# Antibody Fv variants against an Ignatzschineria DUF3221 domain-containing protein

Target sequence: MKKLMLIGSTLLLLAGCATGLEDGLGSYSGKGKVVSIVMNEEGNSEIDVETADKKHIPVIVSGEATVYPGQEVSIKRNSRGFGSVTAL

Starting Fv: VH: QVQLQQSGPRLVRPSQTLSLTCAISGDSVTRSSVIWSWIRQSPSRGLEWLGRTRYLSSWFNYYAVSVKSRITVNPDTSRNQFTLQLNSVTPEDTALYYCARSYNDFEDDDYLDYWGQGTLVTVSS VL: QSALTQPASVSGSPGQSITISCTGTSSEVEDLGSVSWYQQHPDKAPKVLLYDVSKRPSGVSSRFSGSKSGNTASLTISGLQAEDQADYHCSSVTDSGNLVFGGGTKLTVL

The site on this DUF3221 domain-containing protein combines strand residues, including Glu46, Pro58, Ile60 and Phe82, with loops carrying Gly24, Leu25, Glu42 and Arg80. The starting Fv meets it mainly through the heavy-chain CDRs. Antibody residues are marked HC (heavy chain) or LC (light chain), unmarked residues belong to the target, and numbering is sequential along each chain.

All structures and mutation effects here come from computational prediction, not measurement.

## Heavy-chain aromatics in CDR-H3 and CDR-H2

HC Phe106→Ser removes a CDR-H3 ring that lies against Asn44, Ile60, Val61, Ser62 and Phe82. Predicted binding is weaker than for the starting design, which remains the running best. The mutant cannot be placed reliably, but serine is probably too small and polar to cover this partly hydrophobic patch.

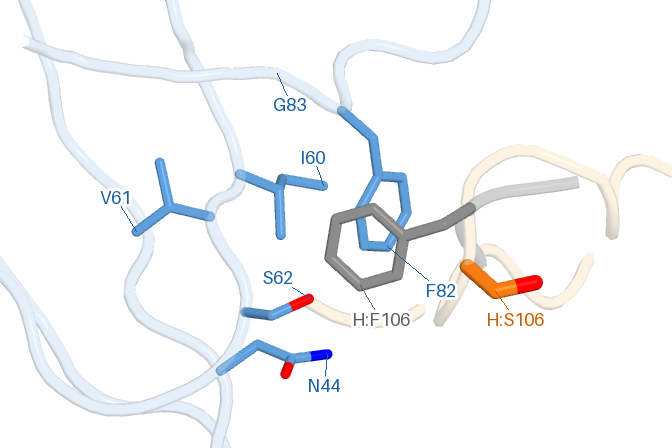
HC Phe106→Ser, with the old side chain in gray, the new one in orange and target residues, including Asn44, Ile60 and Phe82, in blue. Throughout, dashed lines are the polar contacts of just the one model drawn; the text follows the consensus of the predictions, so the two can differ.

HC Phe60→Tyr adds a hydroxyl to a CDR-H2 ring resting on Leu25 and Pro58. The mutation is predicted to be beneficial and is carried forward. Tyrosine keeps those contacts and also reaches Gly24, so it may preserve the hydrophobic fit while offering a more polar edge to the target loop.

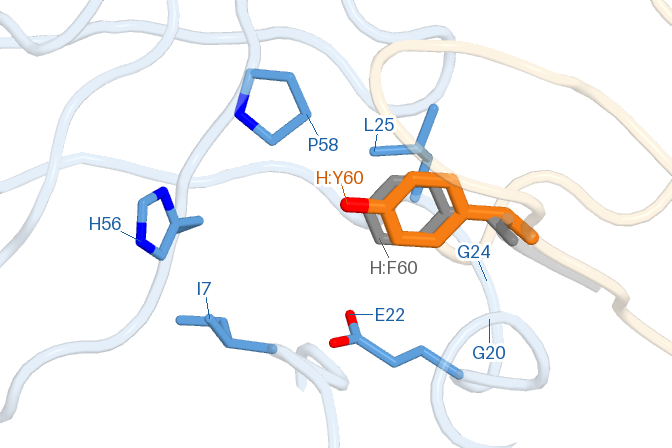
HC Phe60→Tyr beside target Gly24, Leu25 and Pro58.

## CDR-H1 and the light-chain serines

HC Ser32→His + LC Ser27→Glu alters a CDR-H1 serine that hydrogen-bonds to Glu46 and a CDR-L1 serine with no persistent target contact. The mutant scores far below the running best. No dependable pose emerges. Histidine may fit poorly where a small hydroxyl meets the carboxylate, although the light-chain mutation could also contribute.

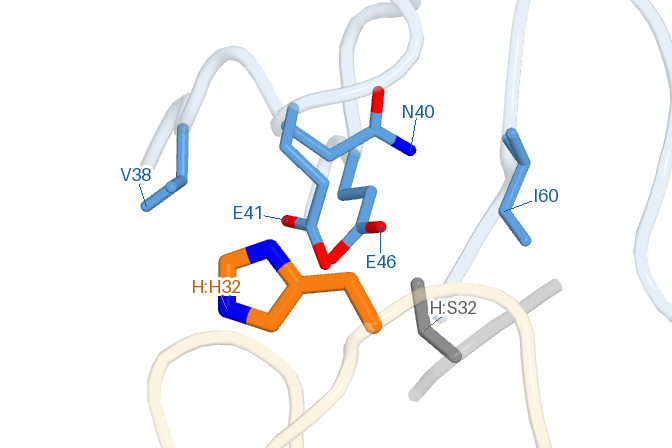
HC Ser32→His near target Asn40, Glu41, Glu46 and Ile60.

HC Ser32→Trp + LC Ser96→Thr replaces the same partner of Glu46, along with a CDR-L3 serine that grazes Ser79. The predicted loss is large, and the binding geometry is again uncertain. Together these mutants suggest that HC position 32 has little room for a ring, but neither isolates it.

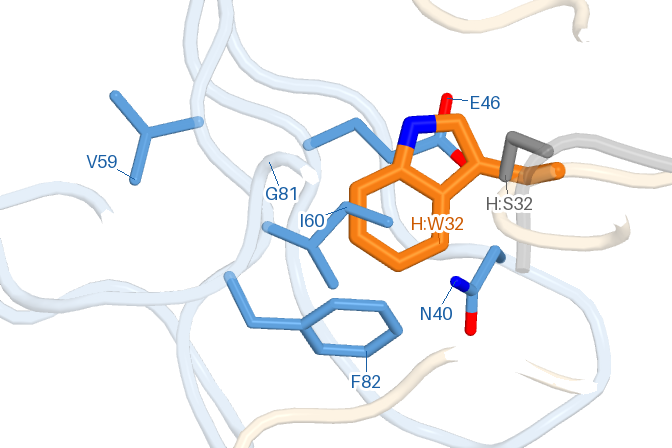
HC Ser32→Trp laid onto the earlier design's pose, near target Asn40, Glu46, Ile60 and Phe82.

HC Ile35→Phe enlarges a CDR-H1 side chain that only brushes Arg80. Predicted affinity is higher, making this the running best. The ring lies against Arg80, plausibly because a flat aromatic face suits arginine. The pose also shifts: framework HC Tyr62 hydrogen-bonds to the Ser79 backbone, and the backbones of LC Asp95 and LC Gly97 bond to Ser79. In exchange, Arg80 loses its packing with HC Asn104 and HC Asp110, and its salt bridge to the latter.

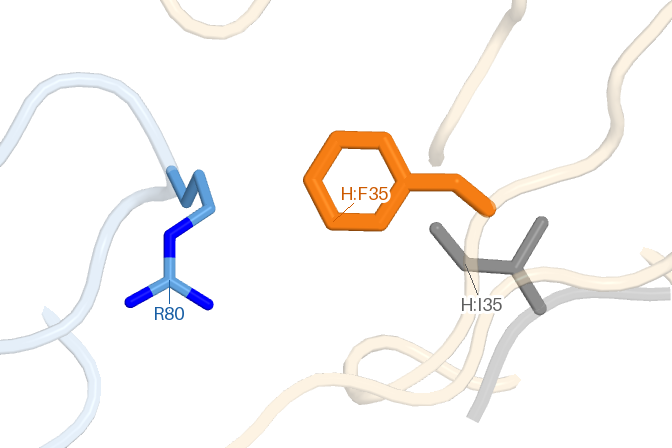
HC Ile35→Phe next to target Arg80.

## Around the heavy-chain loops

HC Ser58→Gln + HC Asn104→Trp changes a CDR-H2 residue in glancing contact with Thr19 and a CDR-H3 residue that hydrogen-bonds to Arg80 and touches Phe82. The pair is predicted to be deleterious and is dropped. HC Gln58 finds no lasting partner, while HC Trp104 sits against Arg80 and Phe82 without the hydrogen bond. The indole may be too bulky here, though the two effects cannot be separated.

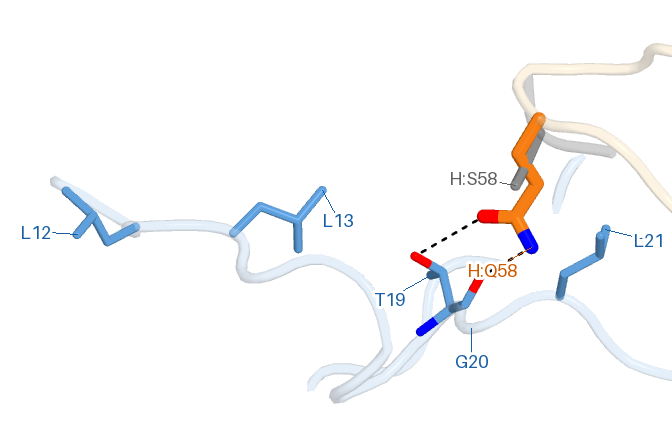
HC Ser58→Gln near target Thr19, Gly20 and Leu21.

HC Arg31→Tyr removes a CDR-H1 charge that forms salt bridges with Glu41 and Glu42. Predicted binding is much weaker, so arginine stays. Tyrosine simply leans on Glu41, and the Fv shifts. In this background, charge pairing may help hold the antibody against the acidic loop.

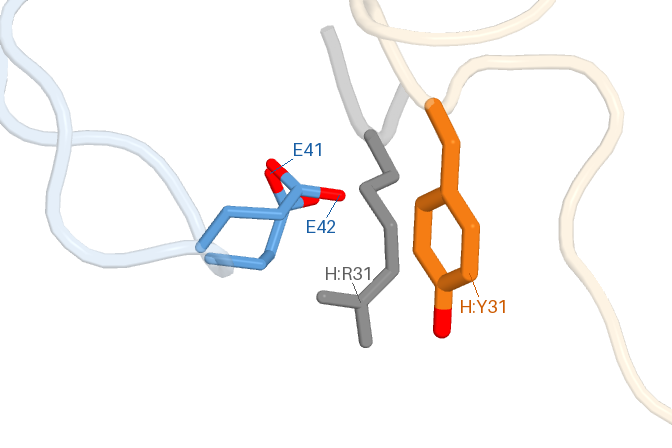
HC Arg31→Tyr beside target Glu41 and Glu42.

HC Tyr55→Leu changes a CDR-H2 residue with no consistent target contact. The result is a large predicted loss, with no trustworthy pose. Interface contacts do not explain it, though the ring may support the loop's shape.

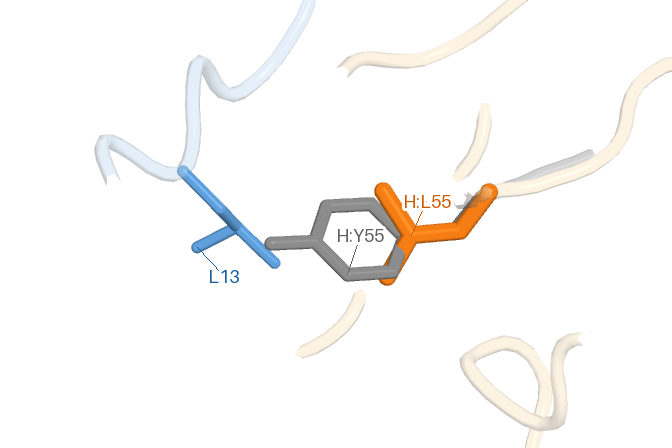
HC Tyr55→Leu laid onto the earlier design's pose, with target Leu13.

## The strand face and its neighbouring loops

HC Asn104→Val + HC Asp105→Pro changes adjacent CDR-H3 residues. The asparagine bonds to Arg80 and contacts Phe82, while the aspartate only skims both. This mutant scores far above the running best and replaces it.

In a shifted pose, HC Val104 keeps the Phe82 contact, and HC Pro105 rests on Glu42 while its backbone hydrogen-bonds to Asn44. Glu42 also gains packing from HC Ser33 and a hydrogen bond from HC Tyr103. The apparent costs are that HC Phe106 leaves Ile60, Val61 and Ser62, and HC Arg52 approaches the like-charged Arg80. Proline may stiffen the loop, and removing an acid near Glu42 may ease repulsion, but the credit belongs to the pair.

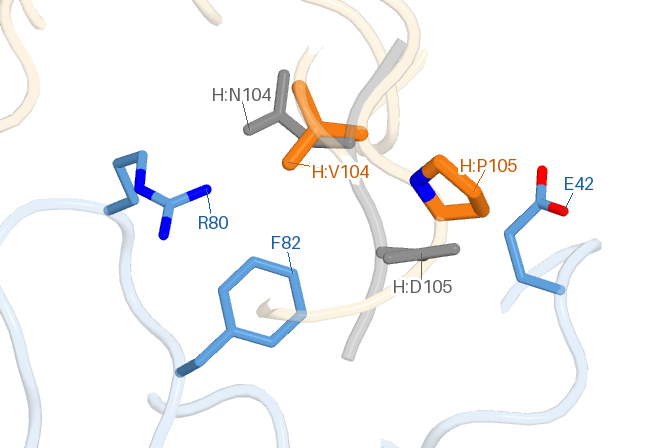
HC Asn104→Val + HC Asp105→Pro near target Glu42, Arg80 and Phe82, with the old binder laid onto the new pose.

HC Leu56→Phe puts a ring where a CDR-H2 leucine nestles against Glu46, Pro58 and Ile60. Predicted affinity is lower, and leucine is retained. Phenylalanine keeps those neighbours and adds Leu25 and Val59, so lost contacts are not the explanation. Leucine's shape may simply fit better.

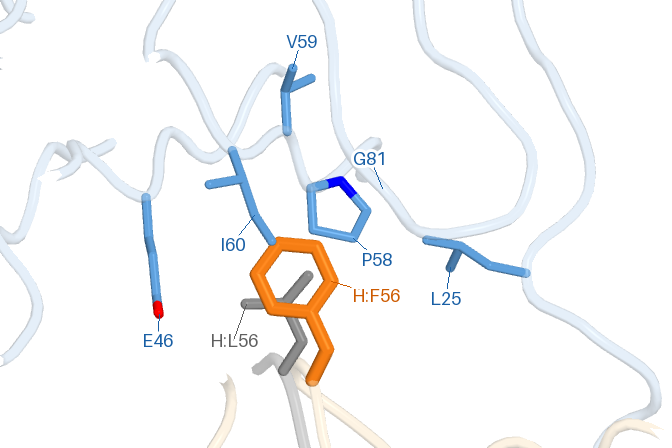
HC Leu56→Phe among target Leu25, Glu46, Pro58, Val59 and Ile60.

HC Phe106→Val + HC Glu107→Trp replaces a CDR-H3 ring now resting on Asn44 and a glutamate that hydrogen-bonds to Asn78, contacts Phe82 and bonds through its backbone to Arg80. The mutant scores below the running best. HC Val106 hardly reaches Phe82. HC Trp107 keeps the backbone bond and covers Asn78, Phe82 and Gly83, but loses the Asn78 hydrogen bond. Elsewhere, HC Asp110 gains packing with Arg80, and LC Ser96 loses its backbone bond to Ser79. The added bulk apparently cannot make up for the missing ring and polar contacts.

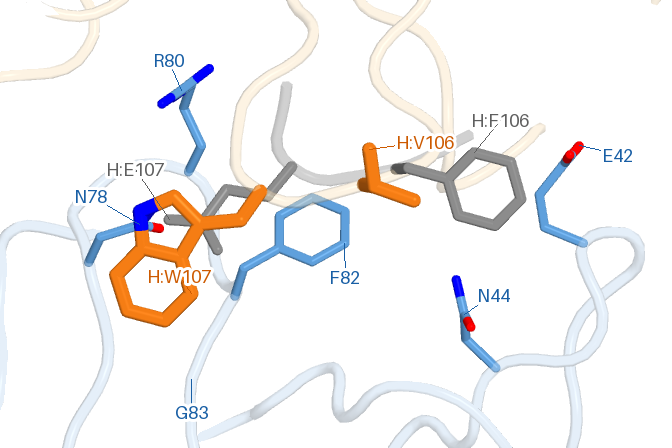
HC Phe106→Val + HC Glu107→Trp near target Asn44, Asn78, Arg80 and Phe82.

## The Ser79–Arg80 and Glu41–Glu42 loops

LC Gly97→Arg adds a long, charged side chain to a CDR-L3 residue whose backbone hydrogen-bonds to Ser79. The mutation is predicted to be strongly deleterious. Arginine finds no stable partner, the pose moves, and both the LC Asp95 bond to Ser79 and the HC Pro105 contact with Glu42 disappear. Glycine's small size or flexibility probably allows this loop's close approach.

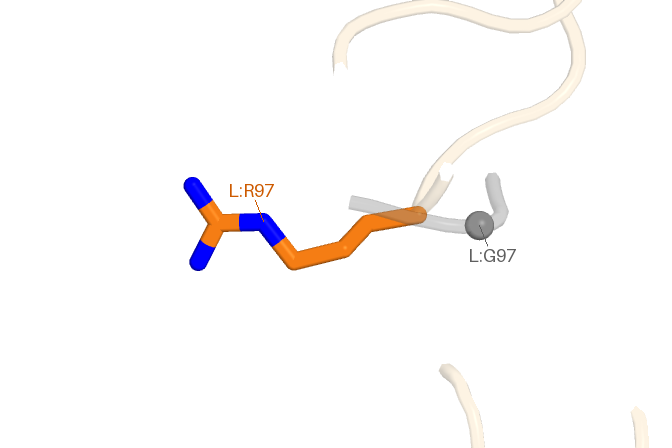
LC Gly97→Arg, with the old binder laid onto the new pose and no target residue near enough to draw.

HC Arg54→Thr shortens a CDR-H2 side chain that hydrogen-bonds to the Arg80 backbone. Predicted binding is weaker. Threonine makes no sustained contact, presumably for lack of reach. HC Ser32 also loses its bond to Glu46 and HC Phe106 leaves Asn44, suggesting that the arginine steadies neighbouring loops.

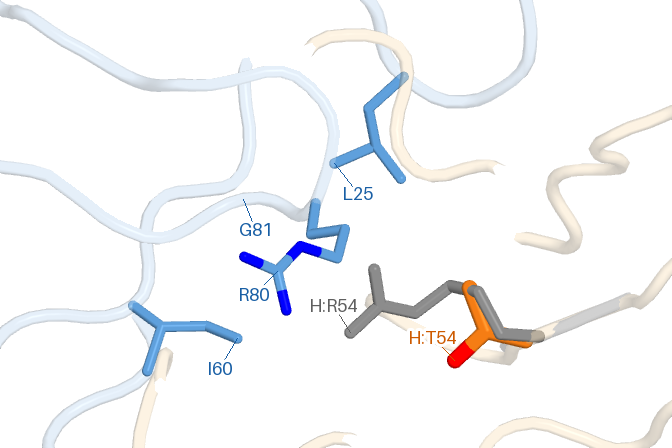
HC Arg54→Thr near target Leu25, Ile60, Arg80 and Gly81.

HC Arg31→Tyr is now made in the design carrying HC Val104 and HC Pro105, where the arginine still pairs with Glu41 and Glu42. Here it is predicted to be neutral, and the running best is unchanged. Tyrosine hydrogen-bonds to Glu42, while HC Ser33 loses its own bond to that residue. The added CDR-H3 contacts with Glu42 may make the salt bridges less important than before.

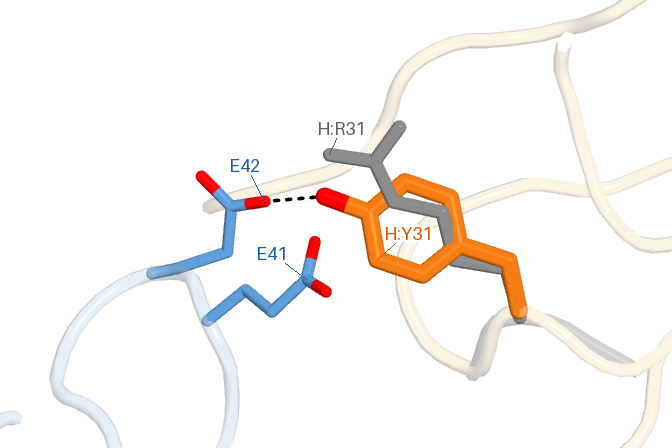
HC Arg31→Tyr beside target Glu41 and Glu42, with the old binder laid onto the new pose.

HC Phe35→Tyr + HC Glu107→Thr modifies the ring lying on Arg80 and the glutamate engaging Asn78, Arg80 and Phe82. Predicted affinity is far lower. Both new residues make only marginal contact with Arg80 in a displaced pose. HC Phe106 takes over Phe82 from HC Val104, and HC Pro105 loses Glu42 and Asn44. Either mutation could be unseating CDR-H3.

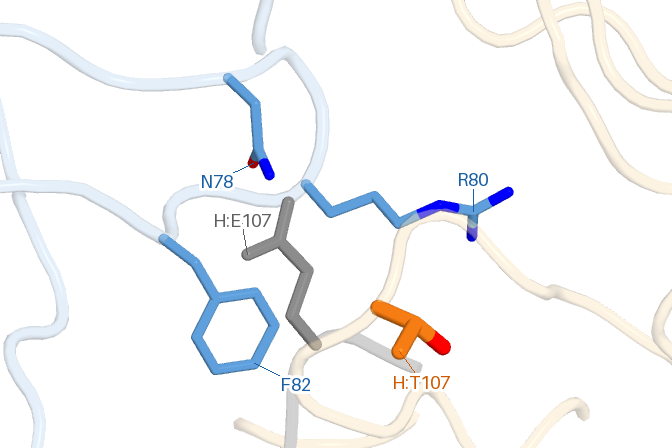
HC Glu107→Thr near target Asn78, Arg80 and Phe82.

## The CDR-L3 and CDR-H2 edges

LC Ser96→Gly strips the side chain from a residue whose backbone hydrogen-bonds to Ser79. The mutant scores about level with the running best and is not kept. The bond survives, as is reasonable for a main-chain interaction.

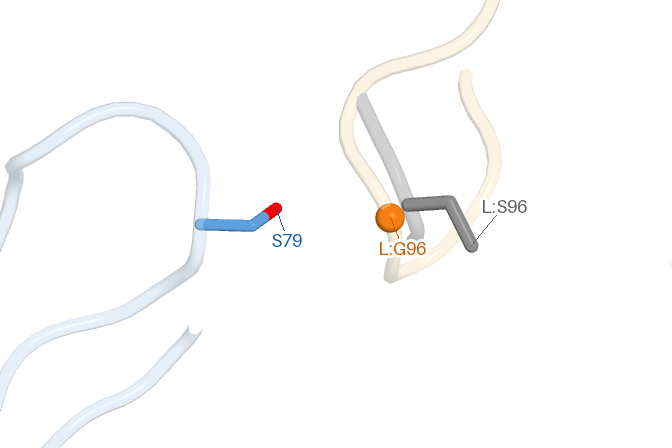
LC Ser96→Gly next to target Ser79.

HC Trp59→Ser removes a large CDR-H2 ring in only faint contact with Gly20. A large predicted loss follows, and the mutant's placement is unresolved. So slight a contact cannot readily explain this, and the tryptophan may instead brace the loop.

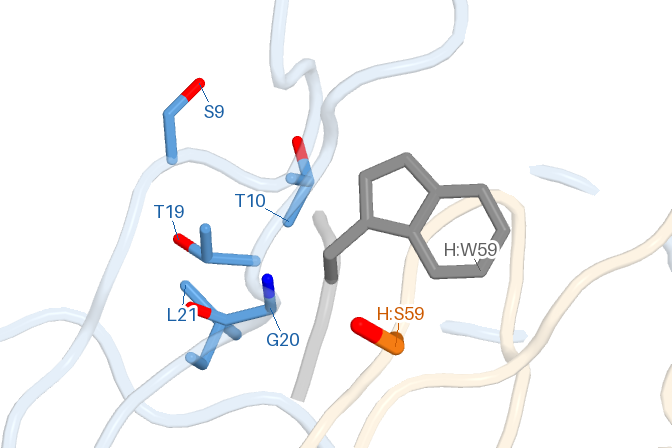
HC Trp59→Ser near target Thr19, Gly20 and Leu21.

## The whole interface

The best design carries HC Ile35→Phe + HC Phe60→Tyr + HC Asn104→Val + HC Asp105→Pro. Its predicted binding is far stronger than that of the starting Fv, and its interface is modelled with confidence.

Final Fv: VH: QVQLQQSGPRLVRPSQTLSLTCAISGDSVTRSSVFWSWIRQSPSRGLEWLGRTRYLSSWYNYYAVSVKSRITVNPDTSRNQFTLQLNSVTPEDTALYYCARSYVPFEDDDYLDYWGQGTLVTVSS VL: QSALTQPASVSGSPGQSITISCTGTSSEVEDLGSVSWYQQHPDKAPKVLLYDVSKRPSGVSSRFSGSKSGNTASLTISGLQAEDQADYHCSSVTDSGNLVFGGGTKLTVL

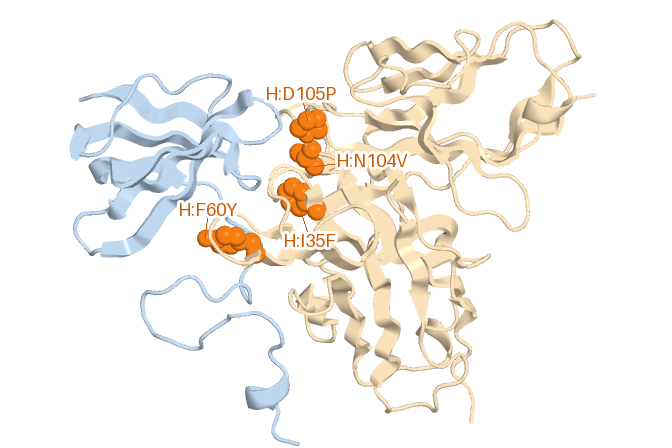
The final complex, with the target in pale blue, the binder in pale orange and side chains that differ from the start as orange spheres.

The predictions favor a binder that surrounds Arg80, with phenylalanine at HC 35, a long hydrogen-bond donor such as HC Arg54 for its backbone, and HC Asp110, which again forms a salt bridge in the final model. Nearby, Ser79 is met by HC Tyr62 and the CDR-L3 backbone, with glycine preferred at LC 97. In CDR-H3, the favored run is HC Val104, HC Pro105, HC Phe106 and HC Glu107, which brings compact packing and hydrogen bonds to Glu42, Asn44, Asn78 and Phe82, although most of that evidence comes from paired mutations.

The target's acidic residues suit polar partners: a small hydroxyl at HC 32 for Glu46, and arginine at HC 31 for Glu41 and Glu42, with tyrosine tolerated only after the CDR-H3 change. The surface from Gly24 and Leu25 to Pro58 and Ile60 favors tyrosine at HC 60 and leucine at HC 56.

The predictions argue against extra bulk at HC 56, LC 97 and probably HC 32, and against shrinking HC Arg54 or HC Phe106. They also favor keeping HC Tyr55 and HC Trp59, however little those rings touch the target.